Reading a nanobody interface one replacement at a time

How does a binder hold a helical surface that is greasy in one place and strongly acidic in another? That is the problem posed by the PRD domain-containing protein from Algoriphagus, the target here. Its residues F30, M33, A37 and I51 offer a nonpolar patch. Beside them, D45, E48 and D49 carry negative charge, Y52 adds an aromatic ring, and S55, H56, H58 and R59 form a polar edge.

The binder is a nanobody, which reaches the target mainly through three loops, CDR1, CDR2 and CDR3. Every structure and binding effect described here is computed, not measured, and only experiments could confirm it. Residues are numbered sequentially along each chain shown, not by an antibody scheme.

Target sequence: METKKINSEPLSYFLTLSPGILTETKDFLFDLMEETARAQSIPADRKEDRIYLISHLHRLFAGLEKQRQ

Starting nanobody sequence: QVQLVESGGGVVQAGGSLRLSCAASGSLDKYSILAWYRQAPGNVRRLVAAIFVGSDFINYEDSVRGRFTISRDNAENTVSLQMNSLKPEDTAIYYCNVKTGFRFSSNREESWGQGTQVTVSS

This is the structural model for those sequences.
Amino acid sequence: METKKINSEPLSYFLTLSPGILTETKDFLFDLMEETARAQSIPADRKEDRIYLISHLHRLFAGLEKQRQ
Amino acid sequence: QVQLVESGGGVVQAGGSLRLSCAASGSLDKYSILAWYRQAPGNVRRLVAAIFVGSDFINYEDSVRGRFTISRDNAENTVSLQMNSLKPEDTAIYYCNVKTGFRFSSNREESWGQGTQVTVSS
Repeated sequence: METKKINSEPLSYFLTLSPGILTETKDFLFDLMEETARAQSIPADRKEDRIYLISHLHRLFAGLEKQRQ
Repeated sequence: QVQLVESGGGVVQAGGSLRLSCAASGSLDKYSILAWYRQAPGNVRRLVAAIFVGSDFINYEDSVRGRFTISRDNAENTVSLQMNSLKPEDTAIYYCNVKTGFRFSSNREESWGQGTQVTVSS
């Protein structure tokens, strides 16, 4: 099944939250990966799943930041 | 499915260094997690270091942080582990691993190497 088209309205709203929202979100996601990796309360397999997803979200926001320029 | 072959293991004195290499039979482009694991006698296999290629974030086990460095070479389809300041407790079989997604994904693909022995004598 092909990827369905996504309505851009939620992204447009997100971009209004602050002028630097893309950079702020990208930097927050990287910090979140570091915090997750060092957390002693999270089992290793859950860390892996969390960091996997966060790493791709970080890449997404880095790409959006680059395109906005 | 790529095939993975580890090399670079051996016997080394405490304080020494080794560099492990993992050669893939083909492109690693589809894999999002590139990792080294190790298994000491009588223990379960545990993560040593992983590259999350989405953001190039690197996670290290606490006991190796600052001493080990994981890296990849896309042109050579290799994943390497530089191991410095080796200790007897680093003695284990080291395994290379690559994964496409998280463990519950229906499209997940995973490959393991056969392992390479590292023995650190006191």

Consider F102K/R103K, two replacements in CDR3. In the starting design, F102 rests against target D49 and Y52, while R103 forms salt bridges with D45 and D49 and hydrogen bonds there too. Does the mutant raise, lower, or preserve predicted binding? Lowers it, plainly. The new lysines have no reliably modelled contacts. R103K keeps the positive charge, so the loss of an aromatic ring at 102 is a reasonable suspect, but the pair alone cannot settle it. The starting design remains the best design so far.

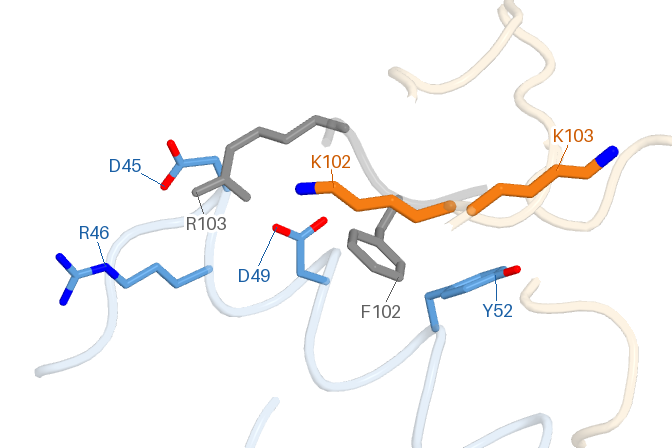
F102K/R103K laid onto the earlier design's pose, with the old side chains gray, the new ones orange, and target residues D45, R46, D49 and Y52 blue. Here and below, any dashes link polar atoms that lie close in one sampled model; the text counts only contacts that most of the models share.

Assess whether S32D/G101P damages predicted binding. S32, in CDR1, touches target Y52 and hydrogen-bonds to H56; G101, in CDR3, makes only slight contact with Y52. It does, and the predicted loss is large. The model gives no dependable placement for either new residue. Proline is more rigid than glycine and may disturb the loop, but aspartate's added charge could matter as well, and the two effects are not separated. The starting design stays in place.

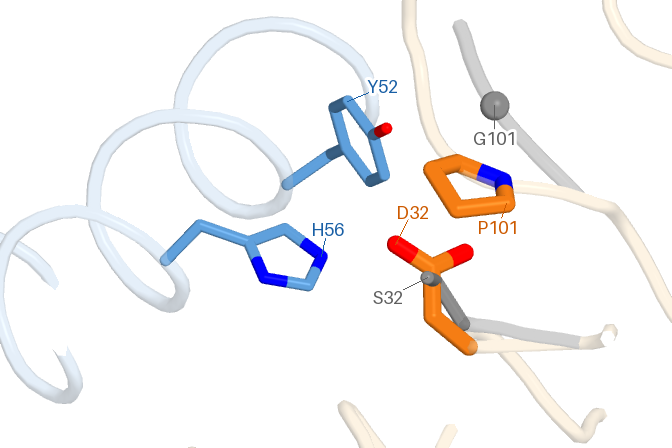
S32D/G101P laid onto the earlier design's pose, with target residues Y52 and H56.

Does G54S/S55P reduce predicted binding? Both positions are in CDR2. G54 lies lightly near target S55, H56 and R59, and the binder's S55 sits against the target's own S55 and H58. Yes, it plainly reduces it. The new contacts cannot be read with confidence. Proline removes serine's hydroxyl and restricts the backbone, which may suit this polar edge poorly, though G54S could share the blame. Neither replacement is kept.

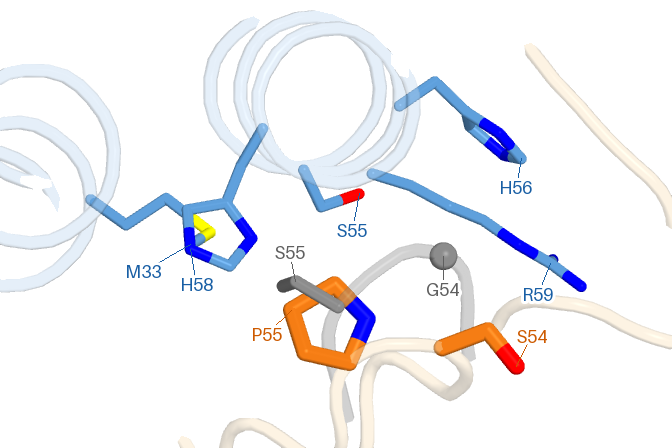
G54S/S55P beside target residues M33, S55, H56, H58 and R59.

Choose one label for F57M: beneficial, detrimental, or neutral. F57, in CDR2, reaches the nonpolar patch, touching target F30, M33, E34, A37 and I51. Detrimental, by a large predicted margin. This time the replacement stands alone, so the loss belongs to it. Methionine is also nonpolar, so greasiness by itself does not seem to be enough; the broad aromatic ring probably fills this patch better. No trustworthy contacts are available for M57, and F57 stays.

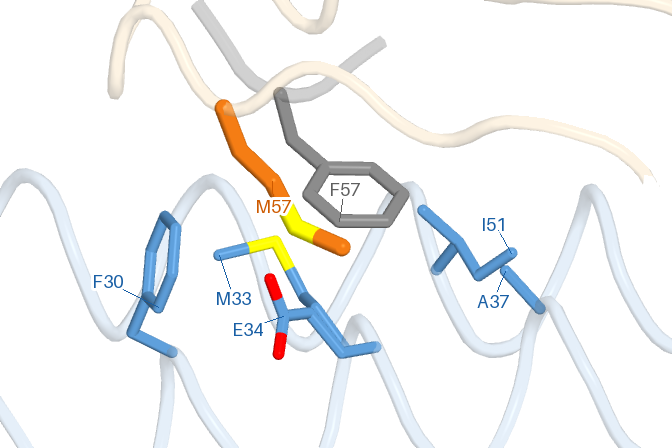
F57M at the patch formed by target residues F30, M33, E34, A37 and I51.

Would G54S/R103L be a gain or a loss for predicted binding? G54 still lies near target S55, H56 and R59, and R103 still pairs with the acidic D45 and D49. A loss, and a large one. The mutant's contacts are not confidently modelled. A bulky nonpolar leucine is likely to be a poor neighbor for two acids, but G54S changes at the same time, so the cause remains shared. The starting design is still the one to beat.

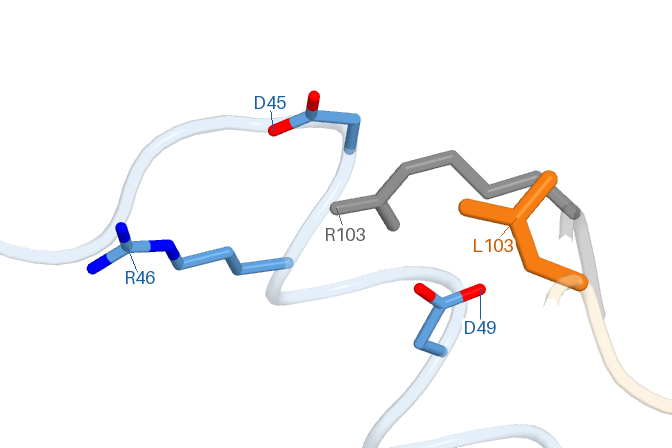
R103L laid onto the earlier design's pose, with target residues D45, R46 and D49.

Consider F102K by itself. F102 touches target D49 and Y52, as before. Does the replacement raise, lower, or preserve predicted binding? Lowers it, plainly. With R103 untouched, this mutant shows that F102K is harmful without any help. Lysine could in principle be drawn to D49, yet it gives up a nonpolar, aromatic surface beside Y52, which may cost more. Its actual contacts are uncertain, and F102 is retained.

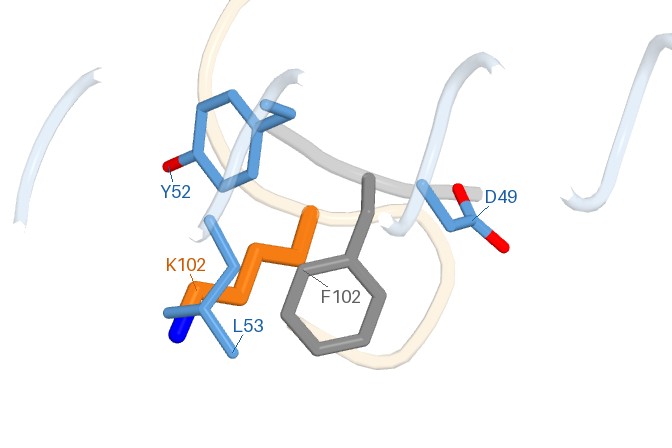
F102K laid onto the earlier design's pose, with target residues D49, Y52 and L53.

Assess whether G54A damages predicted binding. Glycine has no side chain beyond hydrogen, and G54 makes only faint contact with target S55, H56 and R59. It doesn't; predicted binding plainly improves. A54 now sits firmly against the same three residues. The likely reason is modest: one methyl group adds contact without adding much bulk. G54A is carried forward, and the mutants that follow are built on it.

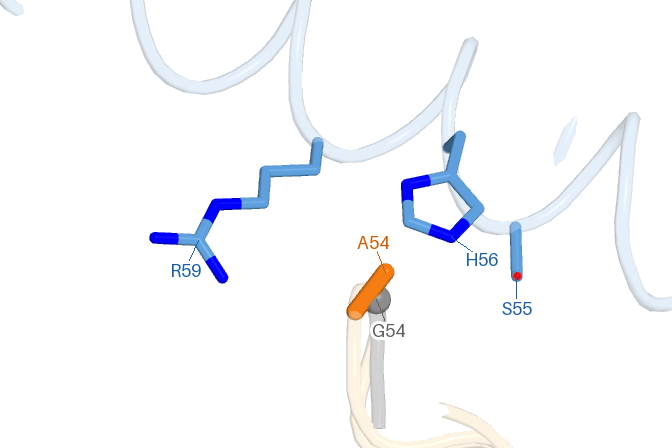
G54A beside target residues S55, H56 and R59.

Does F57M/K99Y reduce predicted binding? F57 fills the patch around target F30, M33, E34, A37 and I51, while K99, in CDR3, forms a salt bridge with E48. Yes, by a large margin. F57M was already strongly harmful alone, so it could account for this result. K99Y also removes a positive charge facing an acid, but its own effect cannot be isolated, and the new contacts are unclear. The G54A design remains the best design so far.

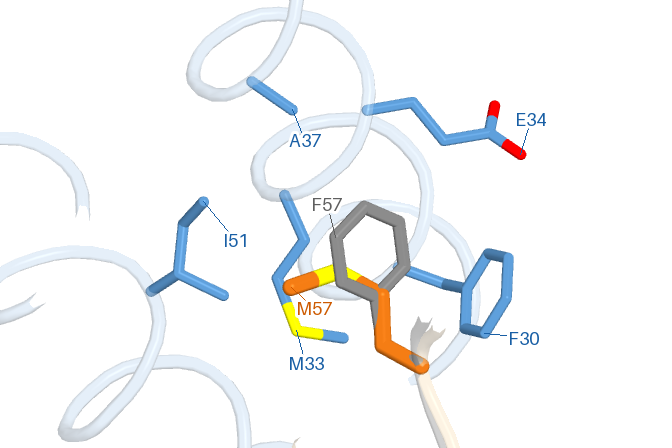
F57M laid onto the earlier design's pose, with target residues F30, M33, E34, A37 and I51.

Choose one label for S55D/R103W: beneficial, detrimental, or neutral. The binder's S55 touches target S55 and H58, and R103 pairs with D45 and D49. Detrimental, with a large predicted loss. Neither new side chain is placed reliably. Tryptophan brings a large, mostly nonpolar group to an acidic area, which may fit badly. Whether S55D adds to the damage is unknown. Both original residues stay.

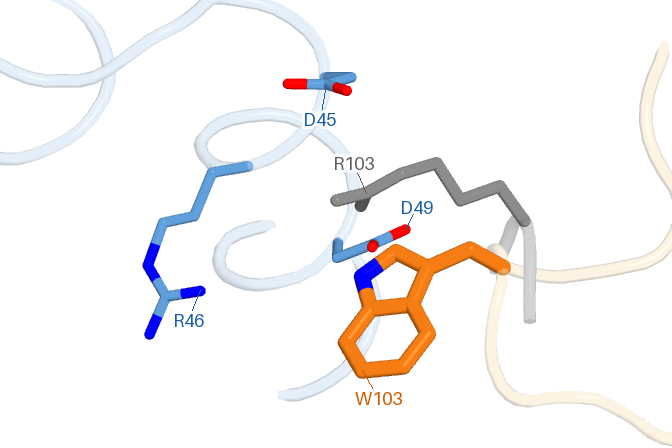
R103W laid onto the earlier design's pose, with target residues D45, R46 and D49.

Would F52P be a gain or a loss for predicted binding? F52, in CDR2, lies across target E48, I51 and Y52. A loss, again a large one, and this single replacement carries all of it. Proline is smaller and has no aromatic ring, so it probably covers I51 and Y52 less well. The model offers no firm contacts for P52. F52 is kept.

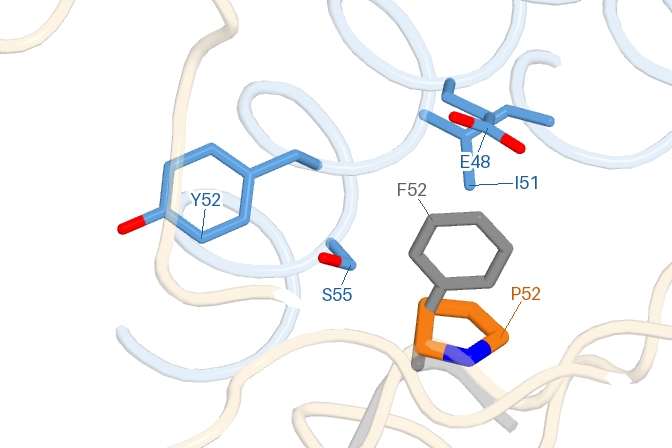
F52P beside target residues E48, I51, Y52 and S55.

Consider A54S/R103T, which replaces the recently gained alanine along with the arginine. A54 touches target S55, H56 and R59; R103 pairs with D45 and D49. Does the mutant raise, lower, or preserve predicted binding? Lowers it, by a wide margin. Both replacements are small and polar, and neither has a dependable modelled position. The contacts do not explain the size of the loss or show which replacement causes it. A54 and R103 remain.

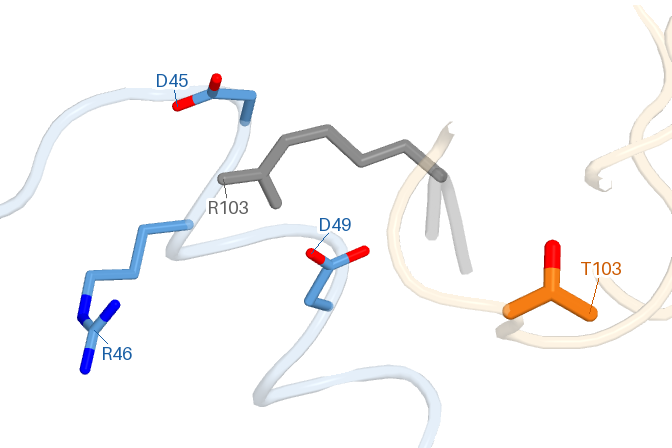
R103T laid onto the earlier design's pose, with target residues D45, R46 and D49.

Assess whether A54E/S55Q damages predicted binding. A54 sits against target S55, H56 and R59, next to the binder's S55, which touches target S55 and H58. It does, and severely. Glutamate might be expected to like R59, but both new side chains are much longer than the old ones, and crowding is a plausible cause. Their contacts are not modelled with confidence, and the two effects stay tangled. The best design so far is unchanged.

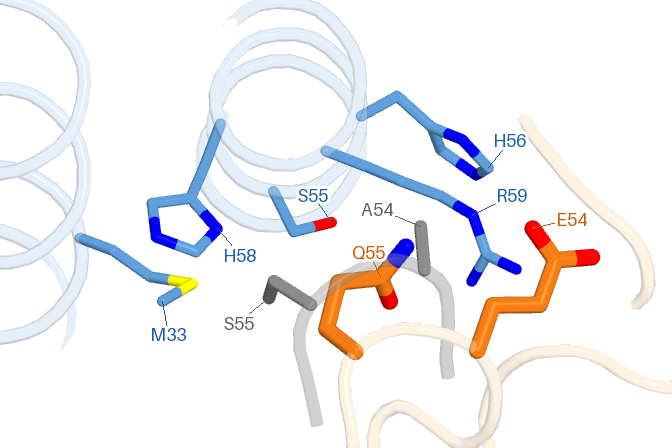
A54E/S55Q beside target residues M33, S55, H56, H58 and R59.

Does I33M/F104I reduce predicted binding? I33, in CDR1, touches target E48 and Y52; F104, in CDR3, only grazes D49. Yes, plainly. M33 keeps E48 but loses Y52, and I104 has no steady contact with the target. K99 also loses its contact and salt bridge with E48. Losing that charge pair may explain part of the drop, though neither replacement can be singled out. I33 and F104 stay.

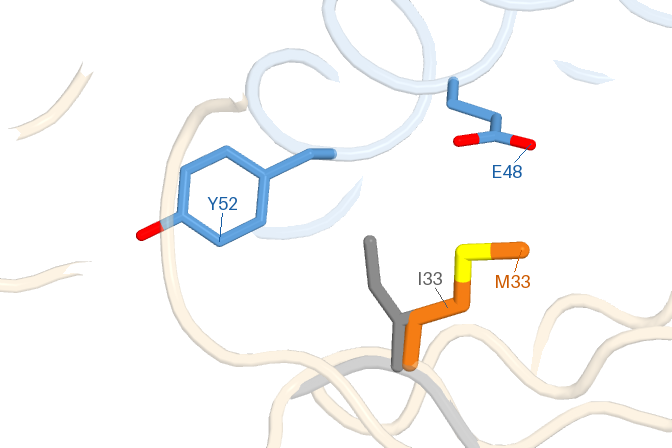
I33M beside target residues E48 and Y52.

Choose one label for F102P/F104S: beneficial, detrimental, or neutral. F102 touches target D49, Y52 and L53, while F104 still only grazes D49. Beneficial, plainly so by prediction. P102 rests against E48, D49 and Y52, S104 hydrogen-bonds to D49, and the backbone of R103 gains a hydrogen bond to E48. There are costs: Y37 loses its hydrogen bond to E48, and R103 its salt bridge with D49. A polar serine probably suits D49 better than phenylalanine does, but the credit belongs to the pair. Both replacements are carried forward.

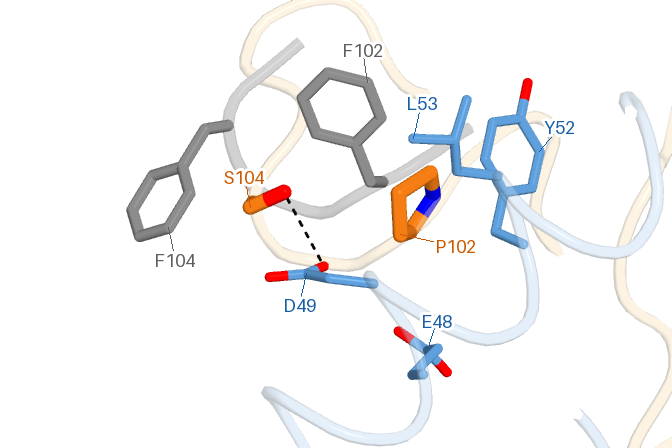
F102P/F104S beside target residues E48, D49, Y52 and L53.

Would S32L/F57G be a gain or a loss for predicted binding? S32 now touches target Y52 without the earlier hydrogen bond to H56, and F57 still fills the nonpolar patch. A loss, and a large one. Glycine leaves nothing to occupy that patch, which is a likely contributor. The part played by S32L is unknown, and the mutant's contacts are not reliable. The best design so far keeps S32 and F57.

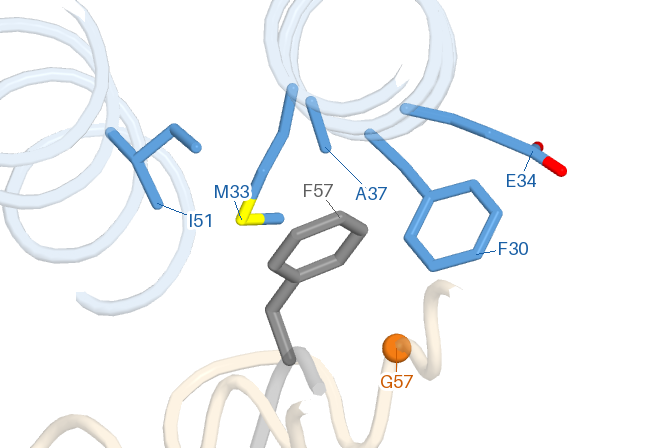
F57G at the patch formed by target residues F30, M33, E34, A37 and I51.

Consider S32P/R103A. S32 touches target Y52; R103 holds a salt bridge with D45 and a backbone hydrogen bond to E48. Does the mutant raise, lower, or preserve predicted binding? Raises it, plainly. P32 keeps Y52. A103 gives up the salt bridge but touches D45, and its backbone hydrogen-bonds to E48 and D49. Elsewhere, N59 reaches I51, the backbone of S104 bonds to D49, and R108 forms a salt bridge with E48. These gains may outweigh the lost charge pair, though the two replacements are not separated. Both are carried forward.

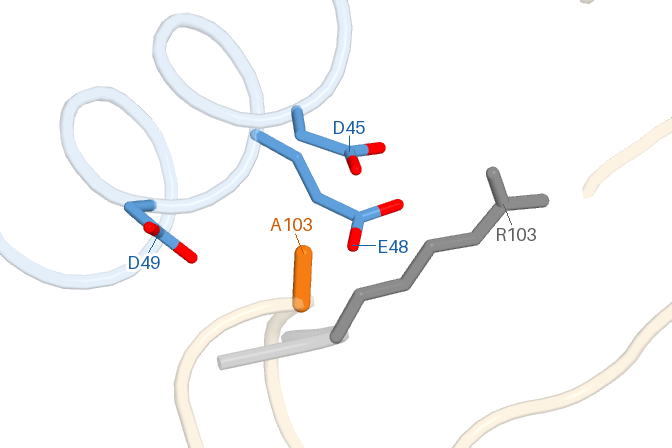
R103A beside target residues D45, E48 and D49.

Assess whether L28I/I58L damages predicted binding. L28, in CDR1, and I58, in CDR2, have no steady contact with the target. It doesn't; predicted binding is about the same. The new residues make no steady contact either, which fits a neutral result. N59 loses its contacts with A37 and I51, yet this has no clear predicted cost. With no gain, the best design so far is left as it was.

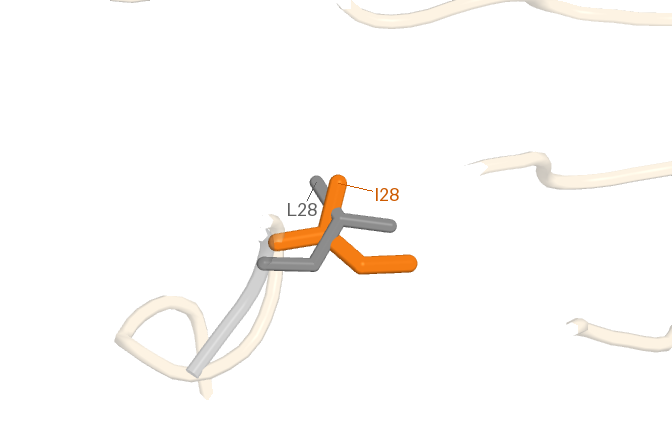
L28I, with no target residue close enough to be drawn.

The overall best is therefore the design carrying S32P, G54A, F102P, R103A and F104S, predicted to bind far better than the starting design.

Final nanobody sequence: QVQLVESGGGVVQAGGSLRLSCAASGSLDKYPILAWYRQAPGNVRRLVAAIFVASDFINYEDSVRGRFTISRDNAENTVSLQMNSLKPEDTAIYYCNVKTGPASSSNREESWGQGTQVTVSS

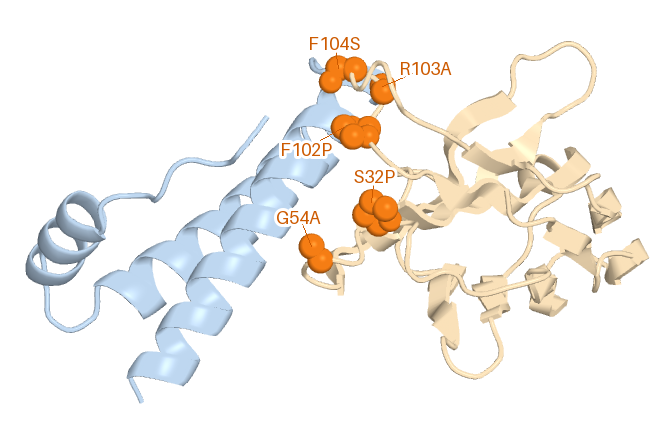
The whole final complex, with the target pale blue, the binder pale orange, and the side chains that differ from the start shown as orange spheres.

What does this target want from a binder? The predictions favor aromatic side chains at 57, against the nonpolar patch, and at 52, against I51 and Y52; F57M and F52P are each strongly harmful alone. At 54 they favor a small alanine. Serine and glutamate there appear only in losing pairs, so their own effects are unproven. S55 is best left alone for now, since proline, aspartate and glutamine all appear in losing pairs.

Facing the acids, the predictions favor a compact CDR3: P102 near Y52, A103 with its backbone bonded to E48 and D49, and S104 bonded to D49. Lysine at 102 is to be avoided. Lysine, leucine, tryptophan and threonine at 103 all occur in losing pairs, but alanine was tried only after the loop had changed, so the lesson may depend on that setting. K99 and R108 supply positive charge for E48, a sensible match that no mutant tests in isolation.

In CDR1, I33 covers E48 and Y52, and methionine there belongs to a losing pair. P32 belongs to a winning pair, while aspartate and leucine at 32 belong to losing ones. Positions 28 and 58, away from the target, appear to tolerate a swap between similar nonpolar residues.